Scientist: The target is a DUF7739 domain-containing protein from Streptomycetaceae: MGIHWGEYTGHRSCRTTQQLATRLRLAGVGDTATIRTFLTALDGDYRDALTFTPSQAEQIKYALHLAVRRMRWFTLPGWRRLAILLANDAEHAAHNGGWTIE

The starting design is a 94-residue minibinder: SEEEYERAVERHLKIARRIKEKYGKRVALAVNEAALAIAVGAKSEEVAEKVREILKKEEGVEYVVIKNDESDLDKSFEAVREAAEKFAKKKAAQ

This is the structural model for those sequences.
Amino acid sequence: MGIHWGEYTGHRSCRTTQQLATRLRLAGVGDTATIRTFLTALDGDYRDALTFTPSQAEQIKYALHLAVRRMRWFTLPGWRRLAILLANDAEHAAHNGGWTIE
Amino acid sequence: SEEEYERAVERHLKIARRIKEKYGKRVALAVNEAALAIAVGAKSEEVAEKVREILKKEEGVEYVVIKNDESDLDKSFEAVREAAEKFAKKKAAQ
């Protein structure tokens, strides 16, 4: 089972994005409602289309860049690259009316 | 095998997540996936010792725990990185 996140990230299995979400949580990307919702979506734990406003997408972008900075020293590079792809989609969403996932 | 390595990484991440859930902002921690080691900066020596008690019970888990009362999370992760590198160099020096 998987989700299409956008042009940069593409389709990813929920197992893959769940493994990223674990690493993002450890990197301390924040505990706002928006970030919790995004992490839950990465876990594959949602039922309907999920929408983030442009402002929410901007917040997610900054959280992902923060995690990439922190993950550089500990995490294998594949996970950091996936976070960067998601940040690119978040940035695109911030400039294009928001982010609708599935 | 690669499967065994991936399970080990996942196990280390689960342990680290449990500690982070228990201590919240009182710890900054990271899993060095290449080294299969957990590095922890704890806000007080009391928390550091409790974290060491948790980690020493985990068979096959290498770890380093330091006291670090730095309030800036980025600086805390830098301190944790430095501790992890020092630990790795000490092991290599034999």
């Amino acid at each position: 089972m998987g989700i299409h996140w956008g042009e940069y990230t593409g389709h990813r299995s929920c197992r893959t994005t769940q493994q990223l979400a674990t690493r993002l949580r450890l990197a301390g990307v924040g505990d706002t409602a928006t970030i919790r919702t995004f992490l839950t979506a990465l876990d594959g734990d949602y039922r309907d289309a999920l929408t983030f406003t442009p402002s929410q997408a901007e917040q997610i972008k900054y959280a992902l860049h923060l995690a990439v900075r922190r993950m550089r020293w500990f995490t294998l590079p594949g996970w950091r690259r996936l976070a960067i792809l998601l940040a690119n989609d978040a940035e695109h969403a911030a400039h294009n009316g928001g982010w609708t996932i599935e | 095998s690669e499967e065994e390595y991936e399970r080990a990484v996942e196990r280390h991440l689960k342990i680290a997540r449990r500690i982070k859930e228990k201590y919240g902002k009182r710890v900054a921690l990271a899993v060095n996936e290449a080294a299969l080691a957990i590095a922890v900066g704890a806000k007080s020596e009391e928390v550091a010792e409790k974290v060491r008690e948790i980690l020493k019970k985990e068979e096959g888990v290498e770890y380093v725990v330091i006291k670090n009362d730095e309030s800036d999370l980025d600086k805390s992760f830098e301190a944790v990185r430095e501790a992890a590198e020092k630990f790795a160099k000490k092991k290599a020096a034999q």

How does it sit?

Colleague: Every structure and outcome here is computed, not measured. The binder's first helix lays Y5 against target L76, L13 against target R23, and A16 and K20 against target L26. Its first strand and the following loop meet target F74, while its third helix faces target R69, R70, W73 and F74.

Scientist: That's our baseline. Binder R81, in the third helix, rests against target W73 and F74. Is R81W predicted to bind more strongly?

Colleague: No, far more weakly. No reliable pose emerges. Tryptophan may be too bulky and rigid beside those rings, and it lacks arginine's charge.

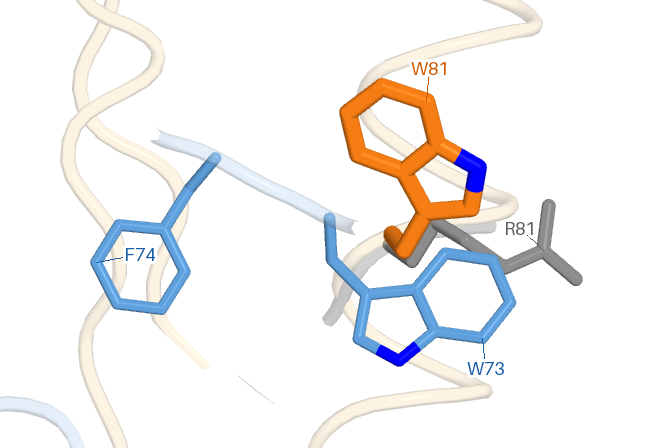
R81W with target W73 and F74, showing the old side chain in gray, the new in orange and target residues in blue. Here and below, any dashes link polar atoms that lie close in one sampled model; some don't hold up in repeat predictions, and the text doesn't count them.

Scientist: Binder V31, on the first strand, only grazes target F74. Is V31M likely to strengthen binding?

Colleague: No, it probably weakens it greatly, and the pose becomes uncertain. So faint a contact explains little; valine may instead support the binder's strand.

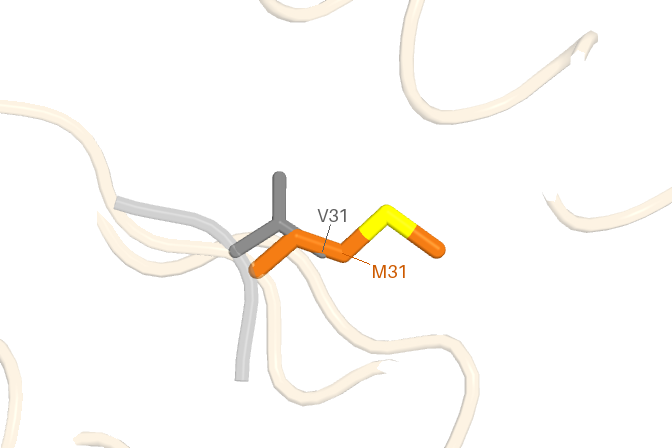
V31M, with no target residue near enough to draw.

Scientist: Binder A16, in the first helix, touches target L26. Suppose I claim A16F binds better. Do you agree?

Colleague: I disagree; it's predicted to bind far worse, without a convincing pose. There is probably too little room for a ring.

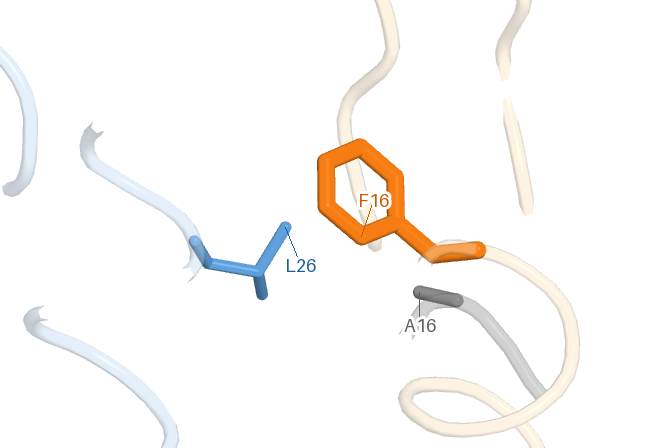
A16F beside target L26.

Scientist: Binder L73, in the third helix, leans on target R70. Is L73I better, worse or a tie?

Colleague: A predicted tie, so leucine stays. Isoleucine still meets target R70, though binder L29 loses target L26. Either hydrophobic shape seems adequate.

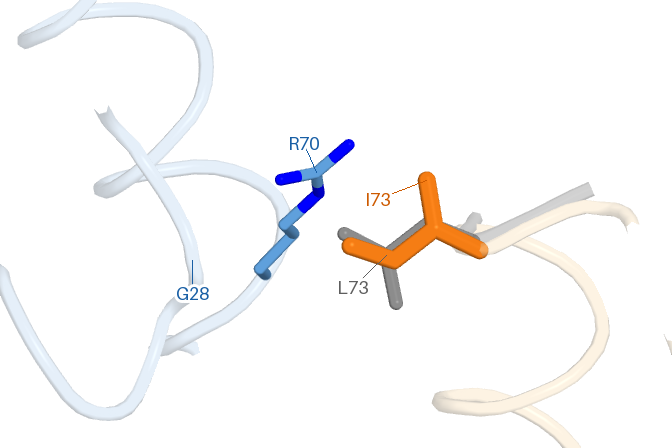
L73I with target G28 and R70.

Scientist: Binder E10 in the first helix, V31 in the strand and A34 in the loop brush target R15, F74 and L76, respectively. Your verdict on E10L/V31D/A34T: tighter, looser or the same?

Colleague: Much looser in the prediction, with no dependable pose. Aspartate suits strands poorly, but this round can't assign blame to one swap.

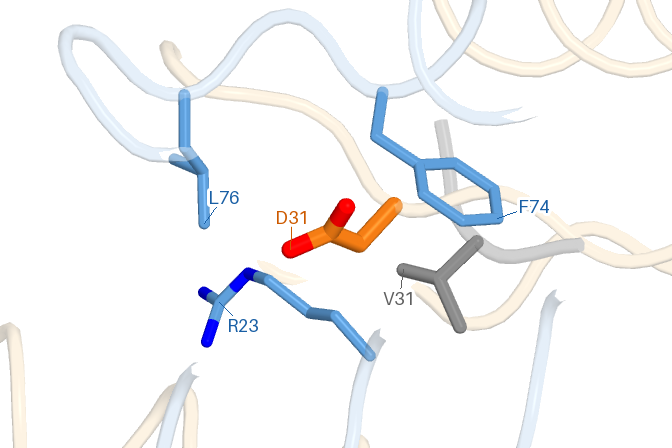
V31D with target R23, F74 and L76.

Scientist: Binder loop residue E33 forms a salt bridge with target R23, shares a backbone hydrogen bond with target F74 and touches target T75. Binder N32, on the strand, grazes target F74, and binder L73 meets target R70. What happens to binding with N32G/E33R/L73Q?

Colleague: It likely falls sharply, and the placement is unreliable. Repulsion from target R23 is plausible, as is a floppier strand, but the effects aren't separated.

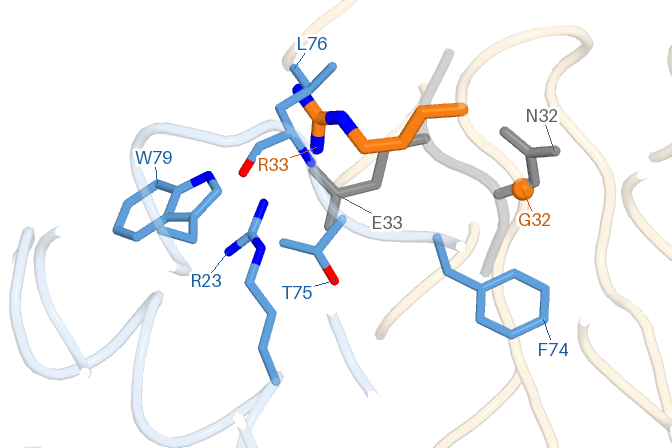
E33R and N32G laid onto the earlier design's pose, with target R23, F74, T75, L76 and W79.

Scientist: Binder A88, in the third helix, has no consistent target contact. Is A88I a stronger binder than the baseline?

Colleague: Yes, it's predicted to be stronger and becomes the baseline. I88 makes no consistent contact either, though binder E33 now reaches target L76. Isoleucine might improve the binder's internal packing.

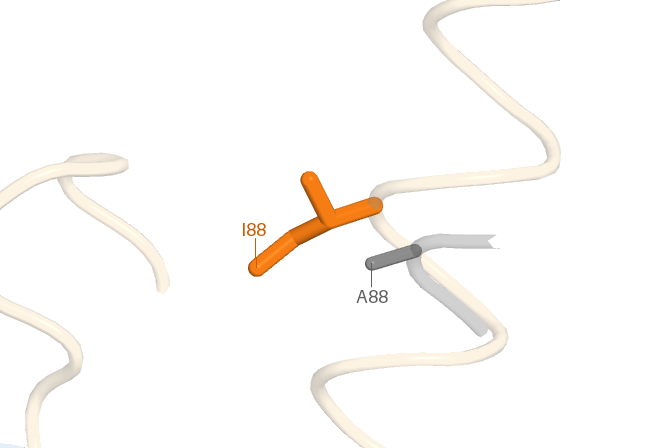
A88I, with no target residue close enough to show.

Scientist: Back to binder V31 and its light touch on target F74. Is V31F likely to strengthen binding?

Colleague: No, it probably weakens it greatly. The ring still only skims target F74, and binder L13 gains target T22. Those contacts don't explain the drop.

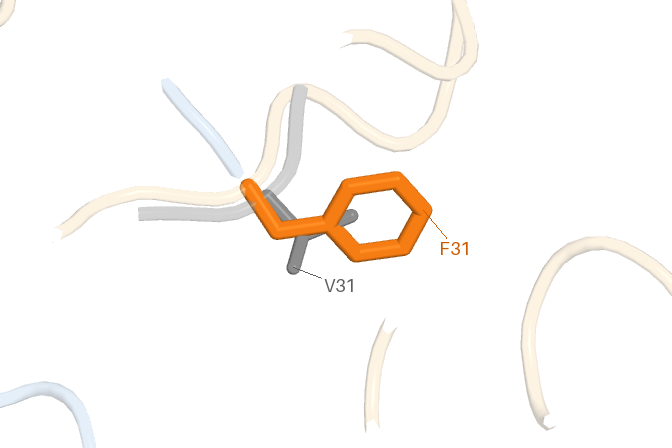
V31F, with no target residue in drawing range.

Scientist: Binder R81 lies against target W73 and F74. Would you agree that R81V binds better?

Colleague: No, it's modelled as far worse. Valine touches both rings, but binder K20 loses target L26. Merely touching the rings seems insufficient.

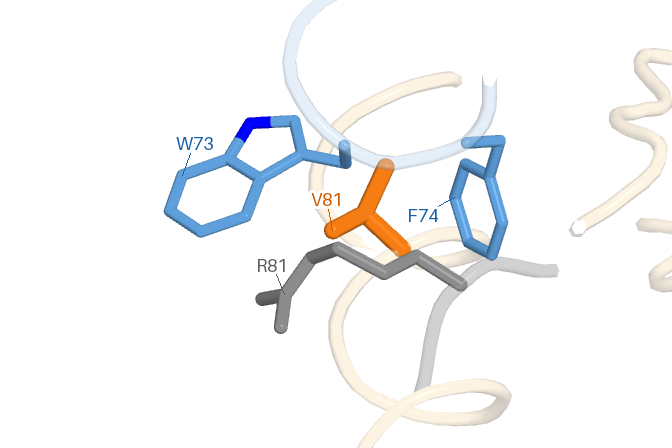
R81V beside target W73 and F74.

Scientist: Binder D74, in the third helix, forms salt bridges with target R69 and R70. Would you tag D74Q better, worse or tied?

Colleague: Worse, by a large predicted margin. A hydrogen bond to target R70 replaces the bridges, and binder K20 leaves target L26. The paired arginines apparently favor a negative partner.

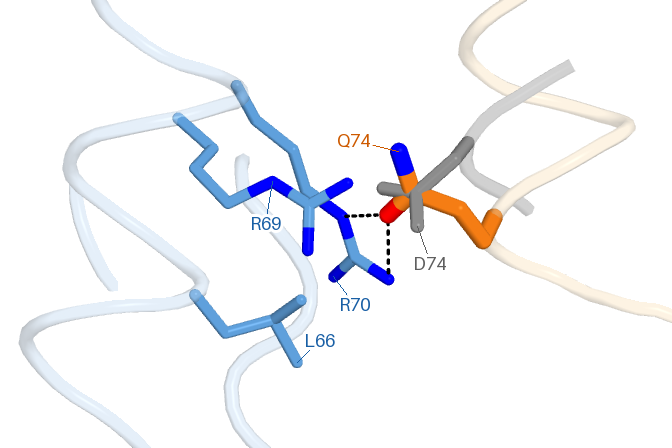
D74Q with target L66, R69 and R70.

Scientist: R81K puts lysine where the binder's arginine meets target W73 and F74. Tighter, looser or the same?

Colleague: About the same computed binding, so arginine stays. Lysine keeps both contacts. A long, positive side chain may be what matters, since cations interact favorably with aromatic rings.

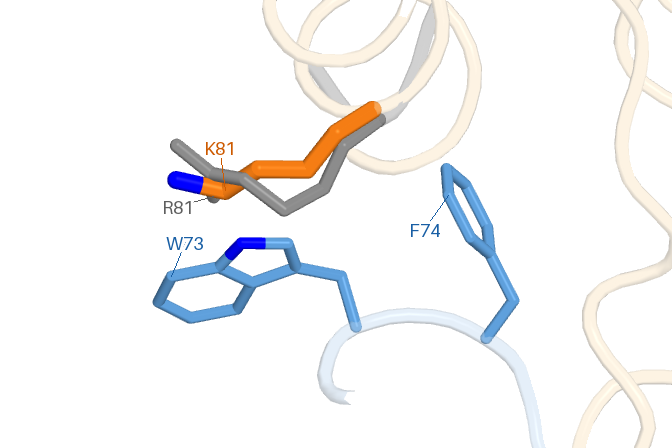
R81K beside target W73 and F74.

Scientist: Binder E33 now engages target R23, the F74 backbone, T75 and L76. What happens with the shorter E33D?

Colleague: Binding likely drops steeply. Yet aspartate keeps those contacts and adds a hydrogen bond to target L76's backbone. Binder L13 also gains target Q19 and T22, and binder R17 gains target T22. The contacts don't account for the loss; perhaps glutamate's reach allows better geometry.

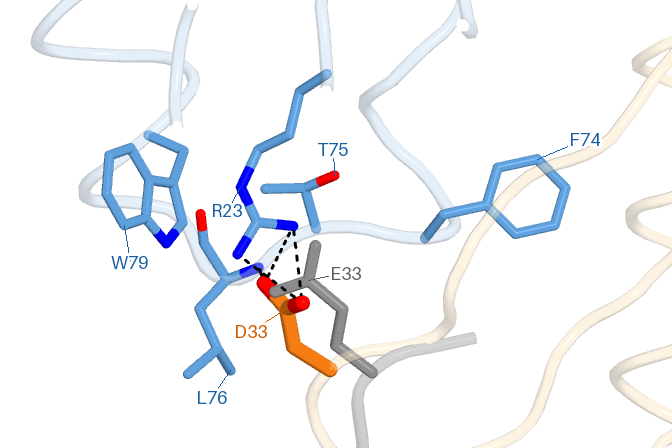
E33D with target R23, F74, T75, L76 and W79.

Scientist: Binder L29, on the first strand, only brushes target L26 in this baseline. Is L29V a stronger binder?

Colleague: Yes, stronger by prediction, and it joins A88I in the baseline. Valine settles against target L26, and its branching near the backbone may favor the strand.

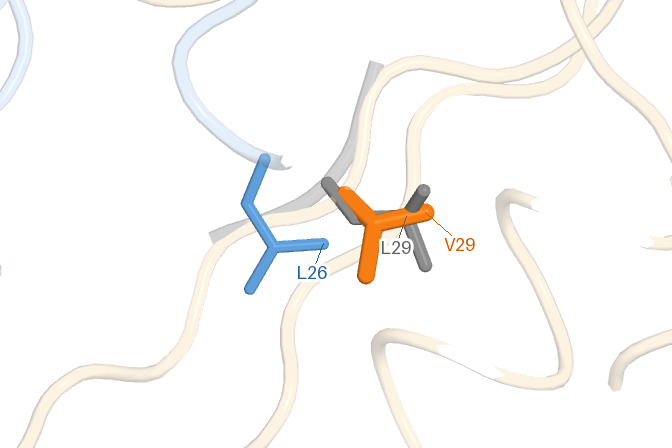
L29V beside target L26.

Scientist: Binder V31 still has only marginal contact with target F74. Is V31R likely to strengthen binding?

Colleague: No, it probably weakens it severely, leaving no trustworthy pose. Together with methionine and phenylalanine, this suggests the position has little room for anything larger than valine.

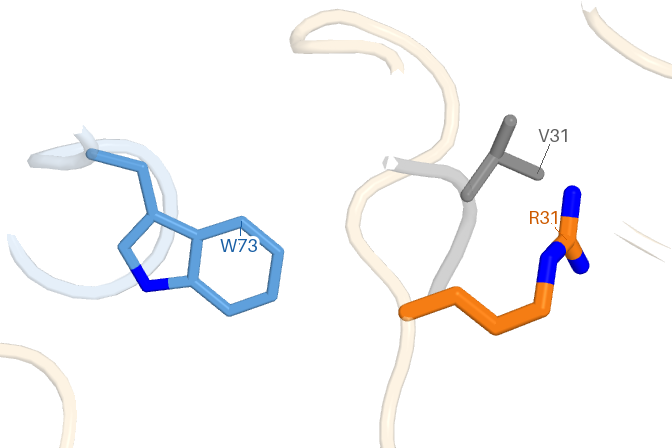
V31R with target W73.

Scientist: Binder F77, in the third helix, nestles against target A27, R70 and F74. Say I claim F77K binds better?

Colleague: I disagree; it's expected to bind far worse, and its placement is uncertain. Lysine probably sacrifices the ring's packing while bringing positive charge near target R70.

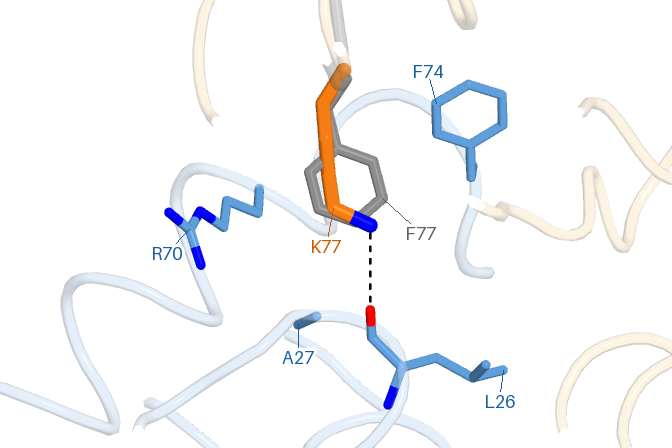
F77K with target L26, A27, R70 and F74.

Scientist: Binder E85, also in the third helix, just reaches target W73. Is E85M better, worse or a tie?

Colleague: A computed tie, so glutamate stays. Methionine has no lasting target contact. Binder V29 loses target L26 and binder F77 loses target F74, apparently at little cost.

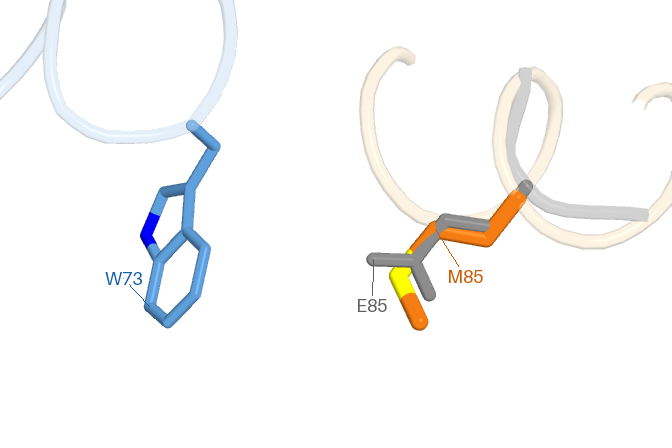
E85M with target W73.

Scientist: And R81L, replacing the binder's arginine against target W73 and F74: tighter, looser or the same?

Colleague: Much looser, as modelled. Leucine meets both rings, and binder E10 gains a salt bridge with target R15. However, the baseline's hydrogen bond from binder E33 to target L76's backbone disappears, as does binder V80's contact with target F74. Every uncharged replacement tried at 81 fares badly, which points to charge.

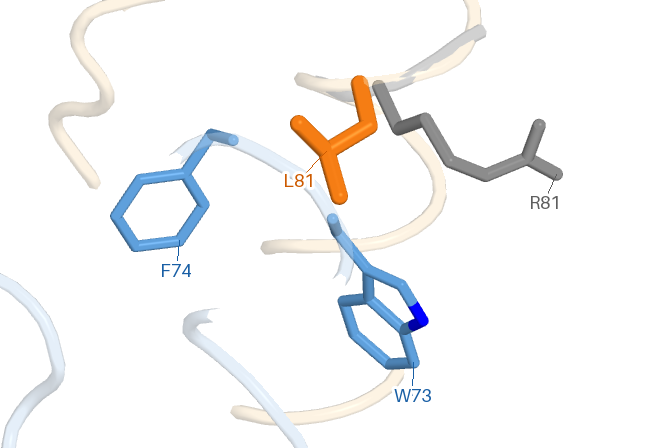
R81L beside target W73 and F74.

Scientist: Binder Y5, in the first helix, rests on target L76. In the third helix, binder V80 meets target F74, while binder A84 has no regular target contact. What happens with Y5F/V80I/A84M?

Colleague: Binding likely goes up, and all three swaps are kept. Binder F5 and I80 retain their partners, and M84 grazes target F74. Binder E10 gains a salt bridge with target R15 and binder L73 reaches target G28, while binder V29 loses target L26. Fuller hydrophobic packing around target F74 may help, but no swap can be credited alone.

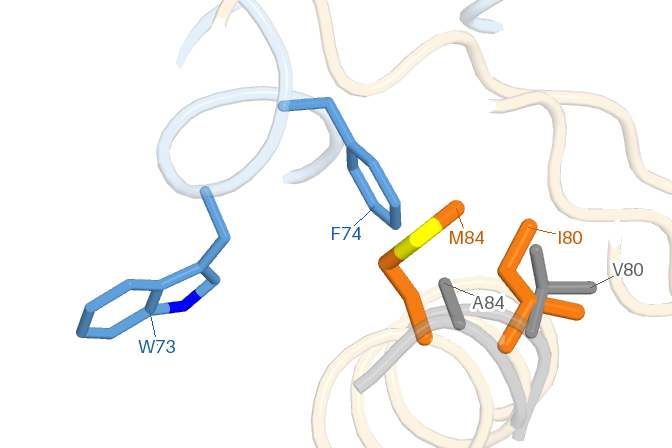
V80I and A84M with target W73 and F74.

Scientist: Which design ranks best overall?

Colleague: Y5F/L29V/V80I/A84M/A88I, with a confidently modelled interface and far better predicted binding than the start: SEEEFERAVERHLKIARRIKEKYGKRVAVAVNEAALAIAVGAKSEEVAEKVREILKKEEGVEYVVIKNDESDLDKSFEAIREAMEKFIKKKAAQ

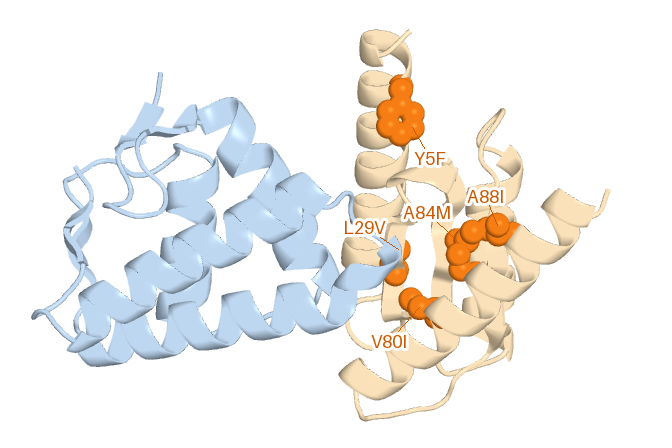
The final complex, with the target pale blue, the binder pale orange and side chains that differ from the start as orange spheres.

Scientist: So what does this target want from a binder?

Colleague: The predictions favor acidic partners for its arginines: aspartate at binder 74 for target R69 and R70, and glutamate at binder 33 for target R23, with a backbone hydrogen bond to target F74. They favor phenylalanine at binder 77 against target A27 and R70, and arginine or lysine at binder 81 against target W73 and F74.

Elsewhere on the binder, they prefer compact A16 and V29 near target L26, valine at 31 and isoleucine at 88. Hydrophobic F5, I80 and M84 are favored as a set, and position 73 accepts leucine or isoleucine.

They argue against bulk at binder 16 or 31, shortening 33, neutralizing 74 or 81, and lysine at 77. Extra contacts alone don't ensure better predicted binding, and residues that hardly meet the target can matter greatly.